The starting design was an antibody Fv modelled against ribonuclease P protein component 2 from Sulfurisphaera tokodaii. Its heavy chain (HC) gripped an acidic loop and the neighbouring strands, while its light chain (LC) met a second loop at the edge of the site. All structures and binding effects here are computed estimates that experiments would have to confirm.

Target sequence: MVIFSYRTRIIYIKKIKNKRDTRAKRYVIFDIISEDNFEIREIEEAVRNSVKELGGKIWLDLSNPKVIMIYNNRGIISTNRIGYKIIIASLPLIKKIKNKEVLLVPRRTTGSLKRAKRLIGIE

Starting design: VH: QVQLQQSGPRLVRPSQTLSLTCAISGDSVTNFNSRWSWIRQSPSRGLEWLGRTRYTFVWLNYYAVSVKSRITVNPDTSRNQFTLQLNSVTPEDTALYYCAREPAGSVSSRYFDYWGQGTLVTVSS VL: QSALTQPASVSGSPGQSITISCTGTSSNIGKYDDVSWYQQHPDKAPKVLLYDVSKRASGVSSRFSGSKSGNTASLTISGLQAEDQADYHCSSYADGKENVFGGGTKLTVL

A model of the two together, with the target as the first chain:
């Protein structure tokens, strides 16, 4: 679901440069479907590699995805307003981590870490 | 504190379906941090893993190649149990059958920490 | 015809150390660190001793240790005691999403 906020309209109206768009945080919530479990660093490395394969080093640097939390097979990726779309596109392209099959399914994007934590069941 | 209680018939005729049930207490068959397996043991083959089921938003089922064409492992969320069905049995399926839990923690690990009591199943006419 | 090869039997005297080997292939022990060891006394279900090659399960004595080199995993029992007399099984994760077992080793305490 795309949330259209007053703050997003102000940024668009001002023609915000890439630098300001990369400081506007976005959180991508995703499901982990696998026989196996994985460490945060392993999932993060796979996500970063997939983004680089899809959009090159430039899009990897602009989106700078970090997996900040995993809880009950749900994860949160921290990124920004310019990068969240390539993250969403990159997640389903990951087929294996450590030679073990996985499917990463994007579910929701939000600008609020508090809301992201609630959506994965922490709060 | 996790306990696995097995039930099912001990005698099955050749060509029939072997059906065993494993009731779970102290955990849930839908727990994302647990996998549920069937393992059998015979003097000639030792321990032999047969298959497992795991719930992560969908049910993921995997079976040993040796029995893949004949086996089904079915979870039952309402009764908090899972069943083994092995079709078209022969005397070579005579074994001591165990159900077992495989923890699925934050680190990818594969071992069986809780086992049922075992059910000796004889396939004979 | 077990996927993993173990010696059929080993023996030792109280206080000694013994080692049980478990040899697989590049599609199981050689590829995955998901190696586990089980102790089984007569008429009982197996009990996990070690997992991930060398990690001890809860409540398992530090006398039990594990290692792996290439396609071979090893279980070492130090300070052998009479109650260690049992069957010992190794297991590994394998290609094809299977768990495979060794044939088992009967440990006799003399």

Numbering is sequential along each chain, and residues without an HC or LC label belong to the target. At the centre, E35 formed salt bridges with HC R52 and HC R110, while HC R35 and HC R54 hydrogen-bonded to its backbone. To one side, HC F32 and HC F57 lay against the region around N73. To the other, LC D34 paired with K100 and LC K97 with E101.

## Mutant 1: HC F32Q and P103D

HC F32 rested against target N72 and N73, and HC P103 had no steady contact. Substituting glutamine and aspartate was predicted to be tolerated, without displacing the parent sequence. The new residues hydrogen-bonded to N73 and N37 respectively, but backbone bonds from HC A104 and HC G105 to N37 disappeared, suggesting an even trade.

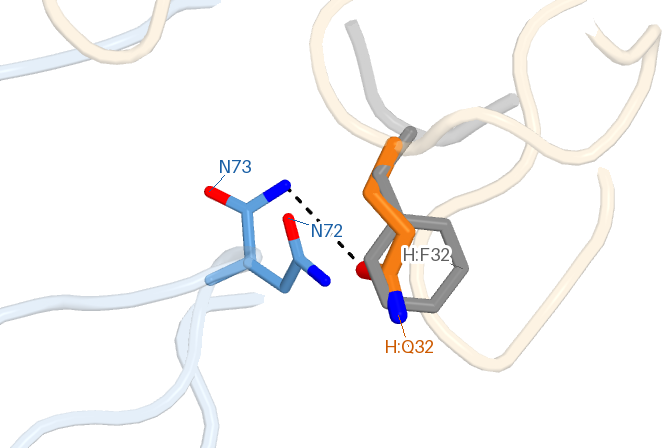
HC F32Q beside target N72 and N73, with the old side chain gray, the new one orange and target residues blue. These views use one predicted model apiece and draw its polar contacts as dashes; the discussion ignores those that don't recur across predictions.

## Mutant 2: HC R54A and A104I

HC R54 hydrogen-bonded to N37 and the backbone of S34 and E35, while the HC A104 backbone also bonded to N37. With alanine and isoleucine in their places, computed binding went down. The isoleucine leaned on N37, but the new alanine made no lasting contact. Losing the arginine's network was the likely cost.

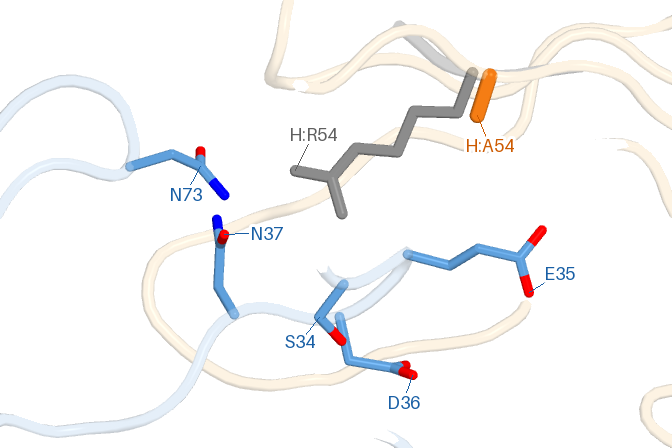
HC R54A with target S34 through N37 and N73.

## Mutant 3: HC R54F and G105N

The same arginine became phenylalanine, and HC G105, whose backbone bonded to N37, became asparagine. This mutant scored far below the parent sequence. It could not be placed reliably on the target, so its contacts are unknown, though a phenyl ring cannot supply arginine's hydrogen bonds.

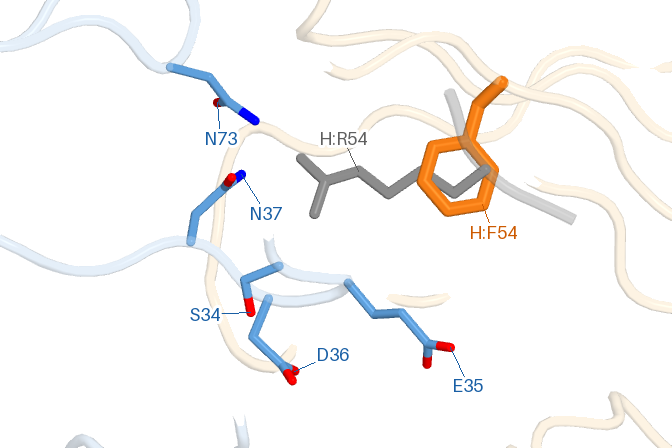
HC R54F with target S34, E35, D36, N37 and N73.

## Mutant 4: HC F32N and L60Q

Amides replaced two hydrophobic side chains: HC F32, against N72 and N73, and HC L60, against I33 and S34. The pair was computed to be unfavorable. The asparagine bonded to N72 and N73, but the glutamine only grazed S34 and E35, and HC R54 lost its bond to S34. The new polar contacts apparently did not repay the lost packing.

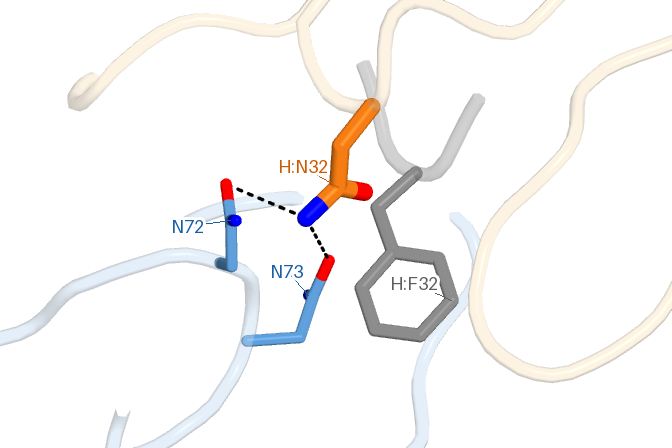
HC F32N next to target N72 and N73.

## Mutant 5: HC V107G

HC V107, in CDR-H3, only brushed N37 and E39. Trimming it to glycine left computed binding about the same, and the parent sequence stayed. The glycine was just as peripheral, suggesting that the valine contributed little.

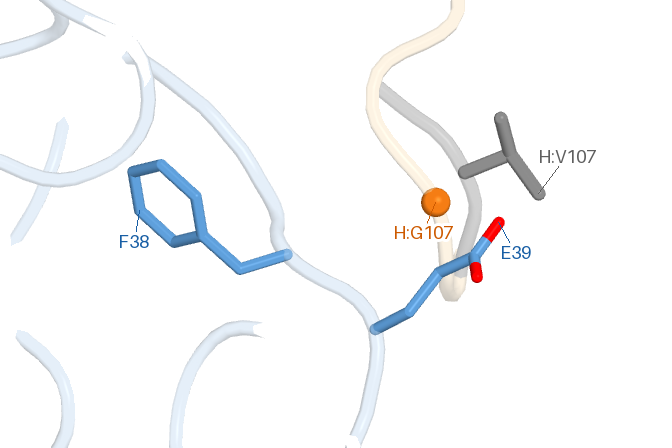
HC V107G near target F38 and E39.

## Mutant 6: HC F57N and V107G

The same glycine substitution was paired with asparagine at HC F57, whose ring covered D31, N73 and R74. Computed binding went up, and this became the parent sequence. HC N57 hydrogen-bonded to R74 and the N72 backbone, while HC R35 gained a salt bridge to D36. Since the glycine alone had been neutral, the asparagine probably drove the gain by suiting this polar patch better.

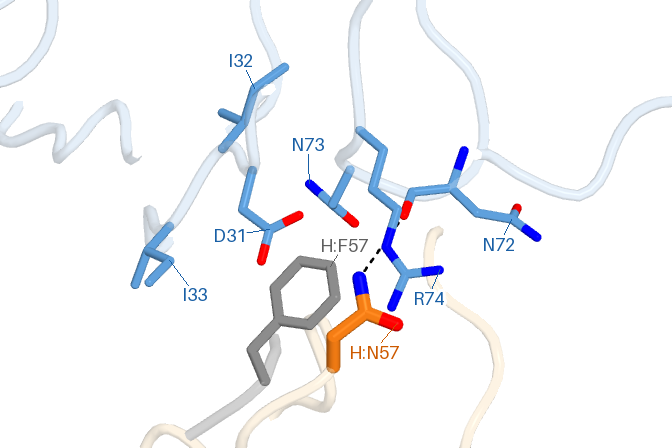
HC F57N among target D31 through I33 and N72 through R74.

## Mutant 7: HC R110Y

In the new parent sequence, HC R110 formed a salt bridge with D36 but sat near the positive K100. Tyrosine here was predicted to be damaging. It hydrogen-bonded to E35 and D36, yet a neutral side chain seemed a poor exchange for charge pairing, even with the repulsion removed.

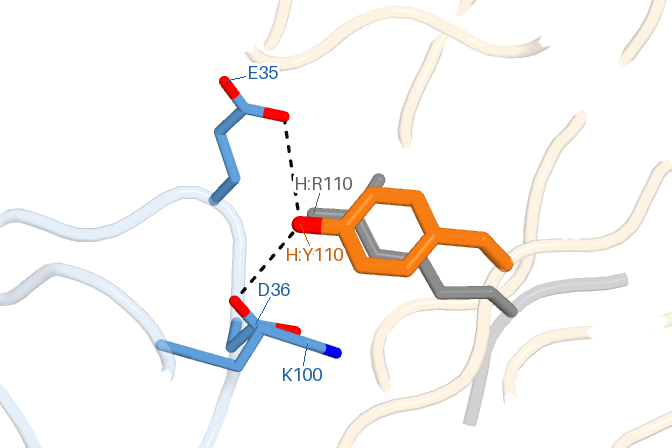
HC R110Y with target E35, D36 and K100.

## Mutant 8: HC T56S and N57F

HC T56, which touched N73, became serine, and HC N57, bonded to N72 and R74, reverted to phenylalanine. The result scored below the parent sequence. The serine reached the backbone of I32 and S34, and the ring spread over D31 to I33, N73 and R74. Losing the asparagine's bonds plausibly outweighed these additions.

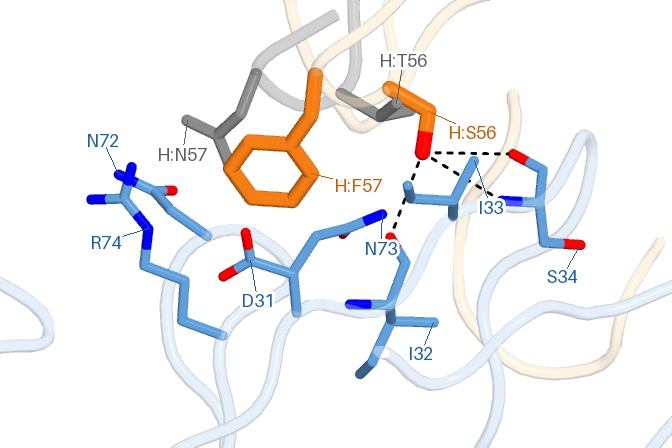
HC N57F and HC T56S with target D31 through S34 and N72 through R74.

## Mutant 9: HC S106H

HC S106 made only glancing contact with E39. Histidine was predicted to be tolerated and was not carried forward. It lay against E39 and hydrogen-bonded to it, perhaps gaining no more than it cost to displace water.

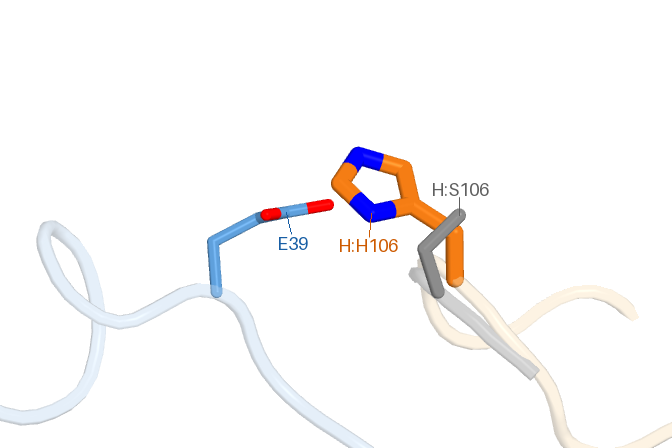
HC S106H beside target E39.

## Mutant 10: HC T56S and S106P

Serine again replaced HC T56 beside N73, this time with proline replacing HC S106 near E39. The combination was predicted to be advantageous and became the parent sequence. HC S56 bonded to N73 and the backbone of I32 and S34, HC N57 gained a bond to the I32 backbone, and the proline settled against N37. Dropping threonine's methyl group may have let CDR-H2 fit closer, and proline may have stiffened CDR-H3, but neither substitution was tested alone.

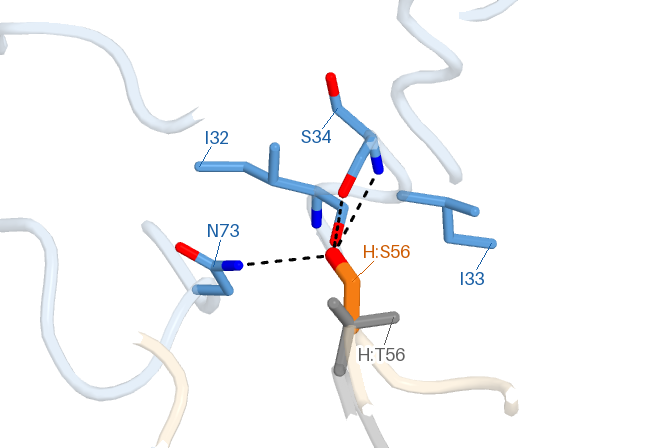
HC T56S with target I32, I33, S34 and N73.

## Mutant 11: HC N57H and R110K

HC N57 now bonded to R74 and the backbone of I32 and N73, while HC R110 bridged to E35 and D36. Histidine and lysine scored level with the parent sequence, which was retained. The histidine bonded to the backbone of N72 and N73, and the lysine kept the D36 salt bridge. Each seemed to preserve the essential chemistry.

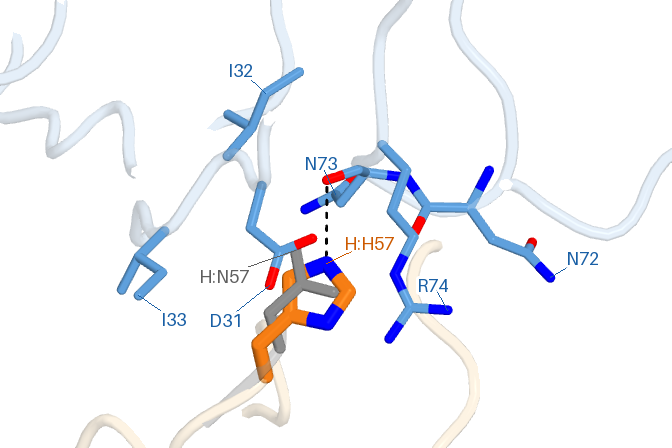
HC N57H among target D31 through I33 and N72 through R74.

## Mutant 12: HC F32Q and N57F

Glutamine replaced HC F32, which contacted N37, N72 and N73, and phenylalanine replaced HC N57, the partner of I32, N73 and R74. Computed binding went down sharply. The glutamine bonded to N73, but the ring offered only packing, and HC R35 switched its salt bridge from D36 to E35. HC F32Q had been tolerated in an earlier setting, so suspicion falls mainly on the new phenylalanine.

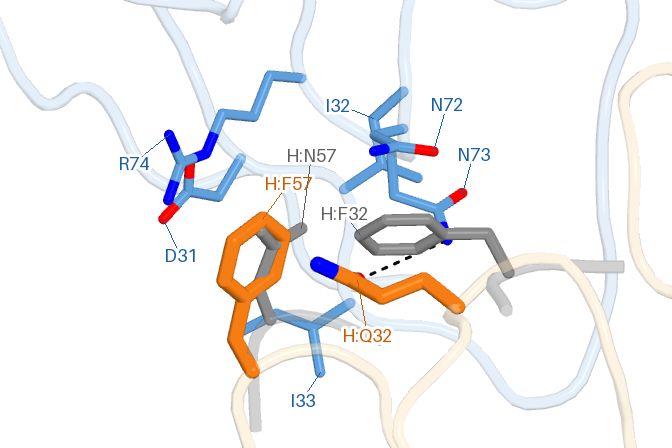
HC N57F and HC F32Q with target D31 through I33 and N72 through R74.

## Mutant 13: HC F32T and S56L

HC F32, alongside N72 and N73, became threonine, while HC S56, bonded to I32, S34 and N73, became leucine. This was computed to be highly unfavorable. Both new residues made only faint contact, and HC R54 lost its bond to S34. Leucine has no hydroxyl and may be too bulky here, though the missing ring could also matter.

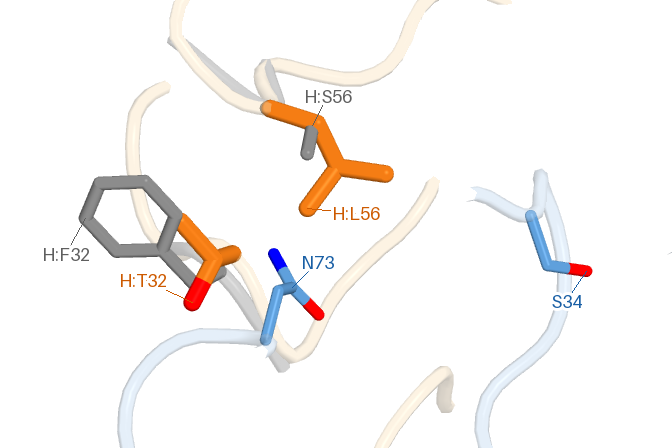
HC S56L and HC F32T near target S34 and N73, with the old binder laid onto the new pose.

## Mutant 14: HC S56T and N57F

HC S56 and HC N57, which between them bonded to I32, S34, N73 and R74, returned to their starting identities. The mutant scored far below the parent sequence. The threonine merely skimmed the target, and the phenylalanine covered D31, N73 and R74. The loss of hydrogen bonds at both positions likely explains the drop.

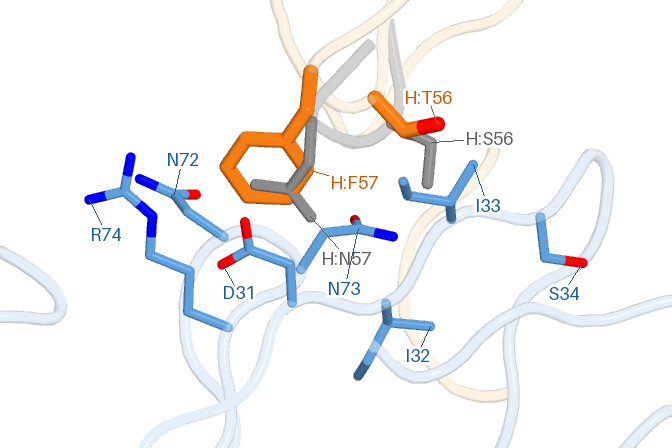
HC N57F and HC S56T with target D31 through S34 and N72 through R74.

## Mutant 15: HC N33T and R35D

In CDR-H1, HC N33 bonded to N37, and HC R35 held D36 and the E35 backbone. Threonine and aspartate were predicted to be severely damaging. No dependable binding geometry emerged, but repulsion between the new aspartate and the acidic loop is a reasonable guess.

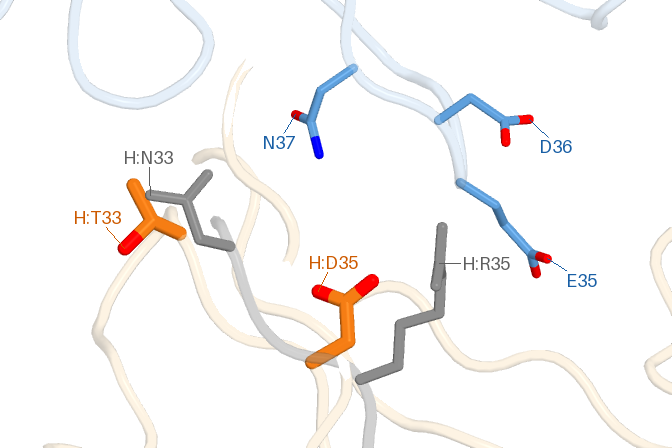
HC R35D and HC N33T with target E35, D36 and N37.

## Mutant 16: HC F32H and R35H

Histidines replaced both HC F32, beside N72 and N73, and HC R35, the partner of D36. Computed binding went down. HC H32 kept the ring contacts and added hydrogen bonds, while HC H35 still reached the E35 backbone but made no salt bridge. Histidine is mostly neutral, so the missing charge was the likelier cause.

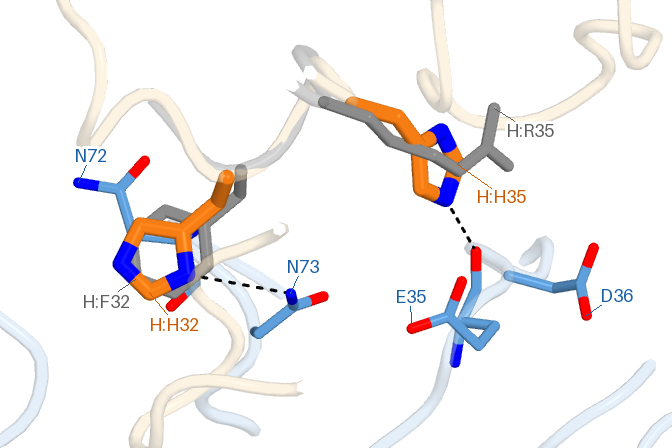
HC F32H and HC R35H with target E35, D36, N72 and N73.

## Mutant 17: HC S56L and G105Q

Leucine replaced HC S56, with its bonds to I32, S34 and N73, and glutamine replaced HC G105, by now only lightly touching N37. The pair was computed to be strongly unfavorable. Neither new residue made much contact, and HC R54 loosened its hold on S34 and E35. The resemblance to mutant 13 points to the leucine.

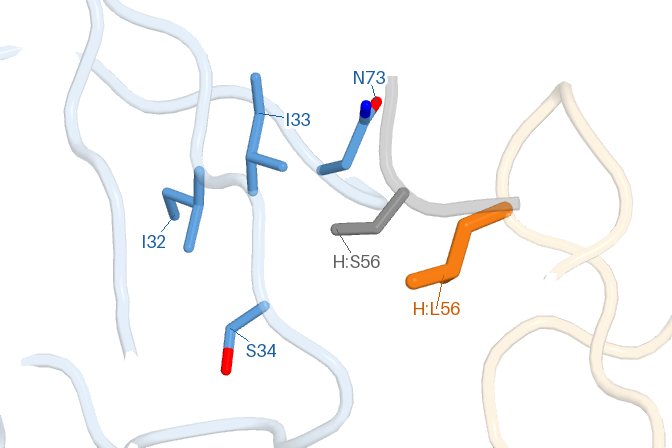
HC S56L with target I32, I33, S34 and N73.

## Mutant 18: HC G105Q

HC G105, at the fringe of N37, was changed to glutamine alone. This scored above the parent sequence and was kept. The glutamine still only grazed N37, so the contacts do not explain the gain. The result does strengthen the case against the leucine in mutant 17.

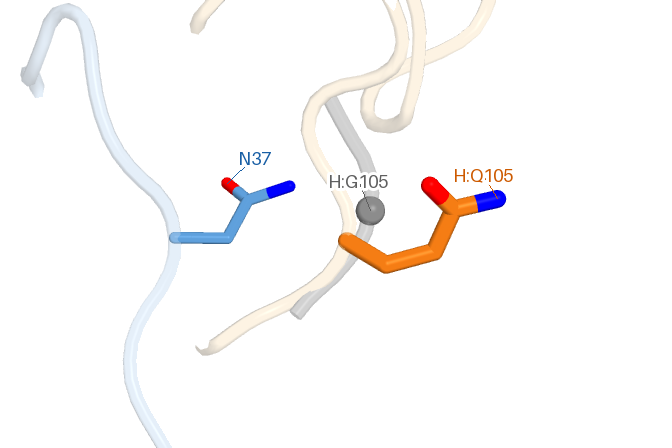
HC G105Q near target N37.

## The final design

Mutant 18 was the best overall, with predicted binding far above the start. It carried HC T56S, F57N, G105Q, S106P and V107G.

Final design: VH: QVQLQQSGPRLVRPSQTLSLTCAISGDSVTNFNSRWSWIRQSPSRGLEWLGRTRYSNVWLNYYAVSVKSRITVNPDTSRNQFTLQLNSVTPEDTALYYCAREPAQPGSSRYFDYWGQGTLVTVSS VL: QSALTQPASVSGSPGQSITISCTGTSSNIGKYDDVSWYQQHPDKAPKVLLYDVSKRASGVSSRFSGSKSGNTASLTISGLQAEDQADYHCSSYADGKENVFGGGTKLTVL

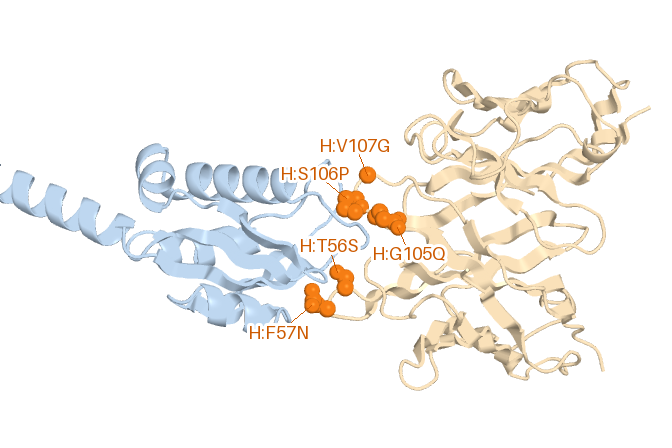
The whole final complex, with the target pale blue, the binder pale orange and side chains that differ from the start as orange spheres.

## What this target wants

The predictions favor positive charge and hydrogen-bond donors around target E35, D36 and N37, supplied by HC R35, HC R52, HC R54 and HC R110. Lysine was tolerated at HC 110. Along I32 to S34 and N73 to R74, they favor polar residues that reach the backbone: a small serine at HC 56 and asparagine, or possibly histidine, at HC 57.

HC F32 and HC L60 provided flanking packing, and LC K97 paired with E101, although their separate contributions were not isolated. HC 105 to 107 accepted more variety, with glutamine, proline and glycine the best combination computed.

The predictions argue against neutral or acidic replacements for the arginines facing the acidic loop, leucine at HC 56 and phenylalanine at HC 57. Extra hydrogen bonds at the rim were not enough by themselves to raise computed binding.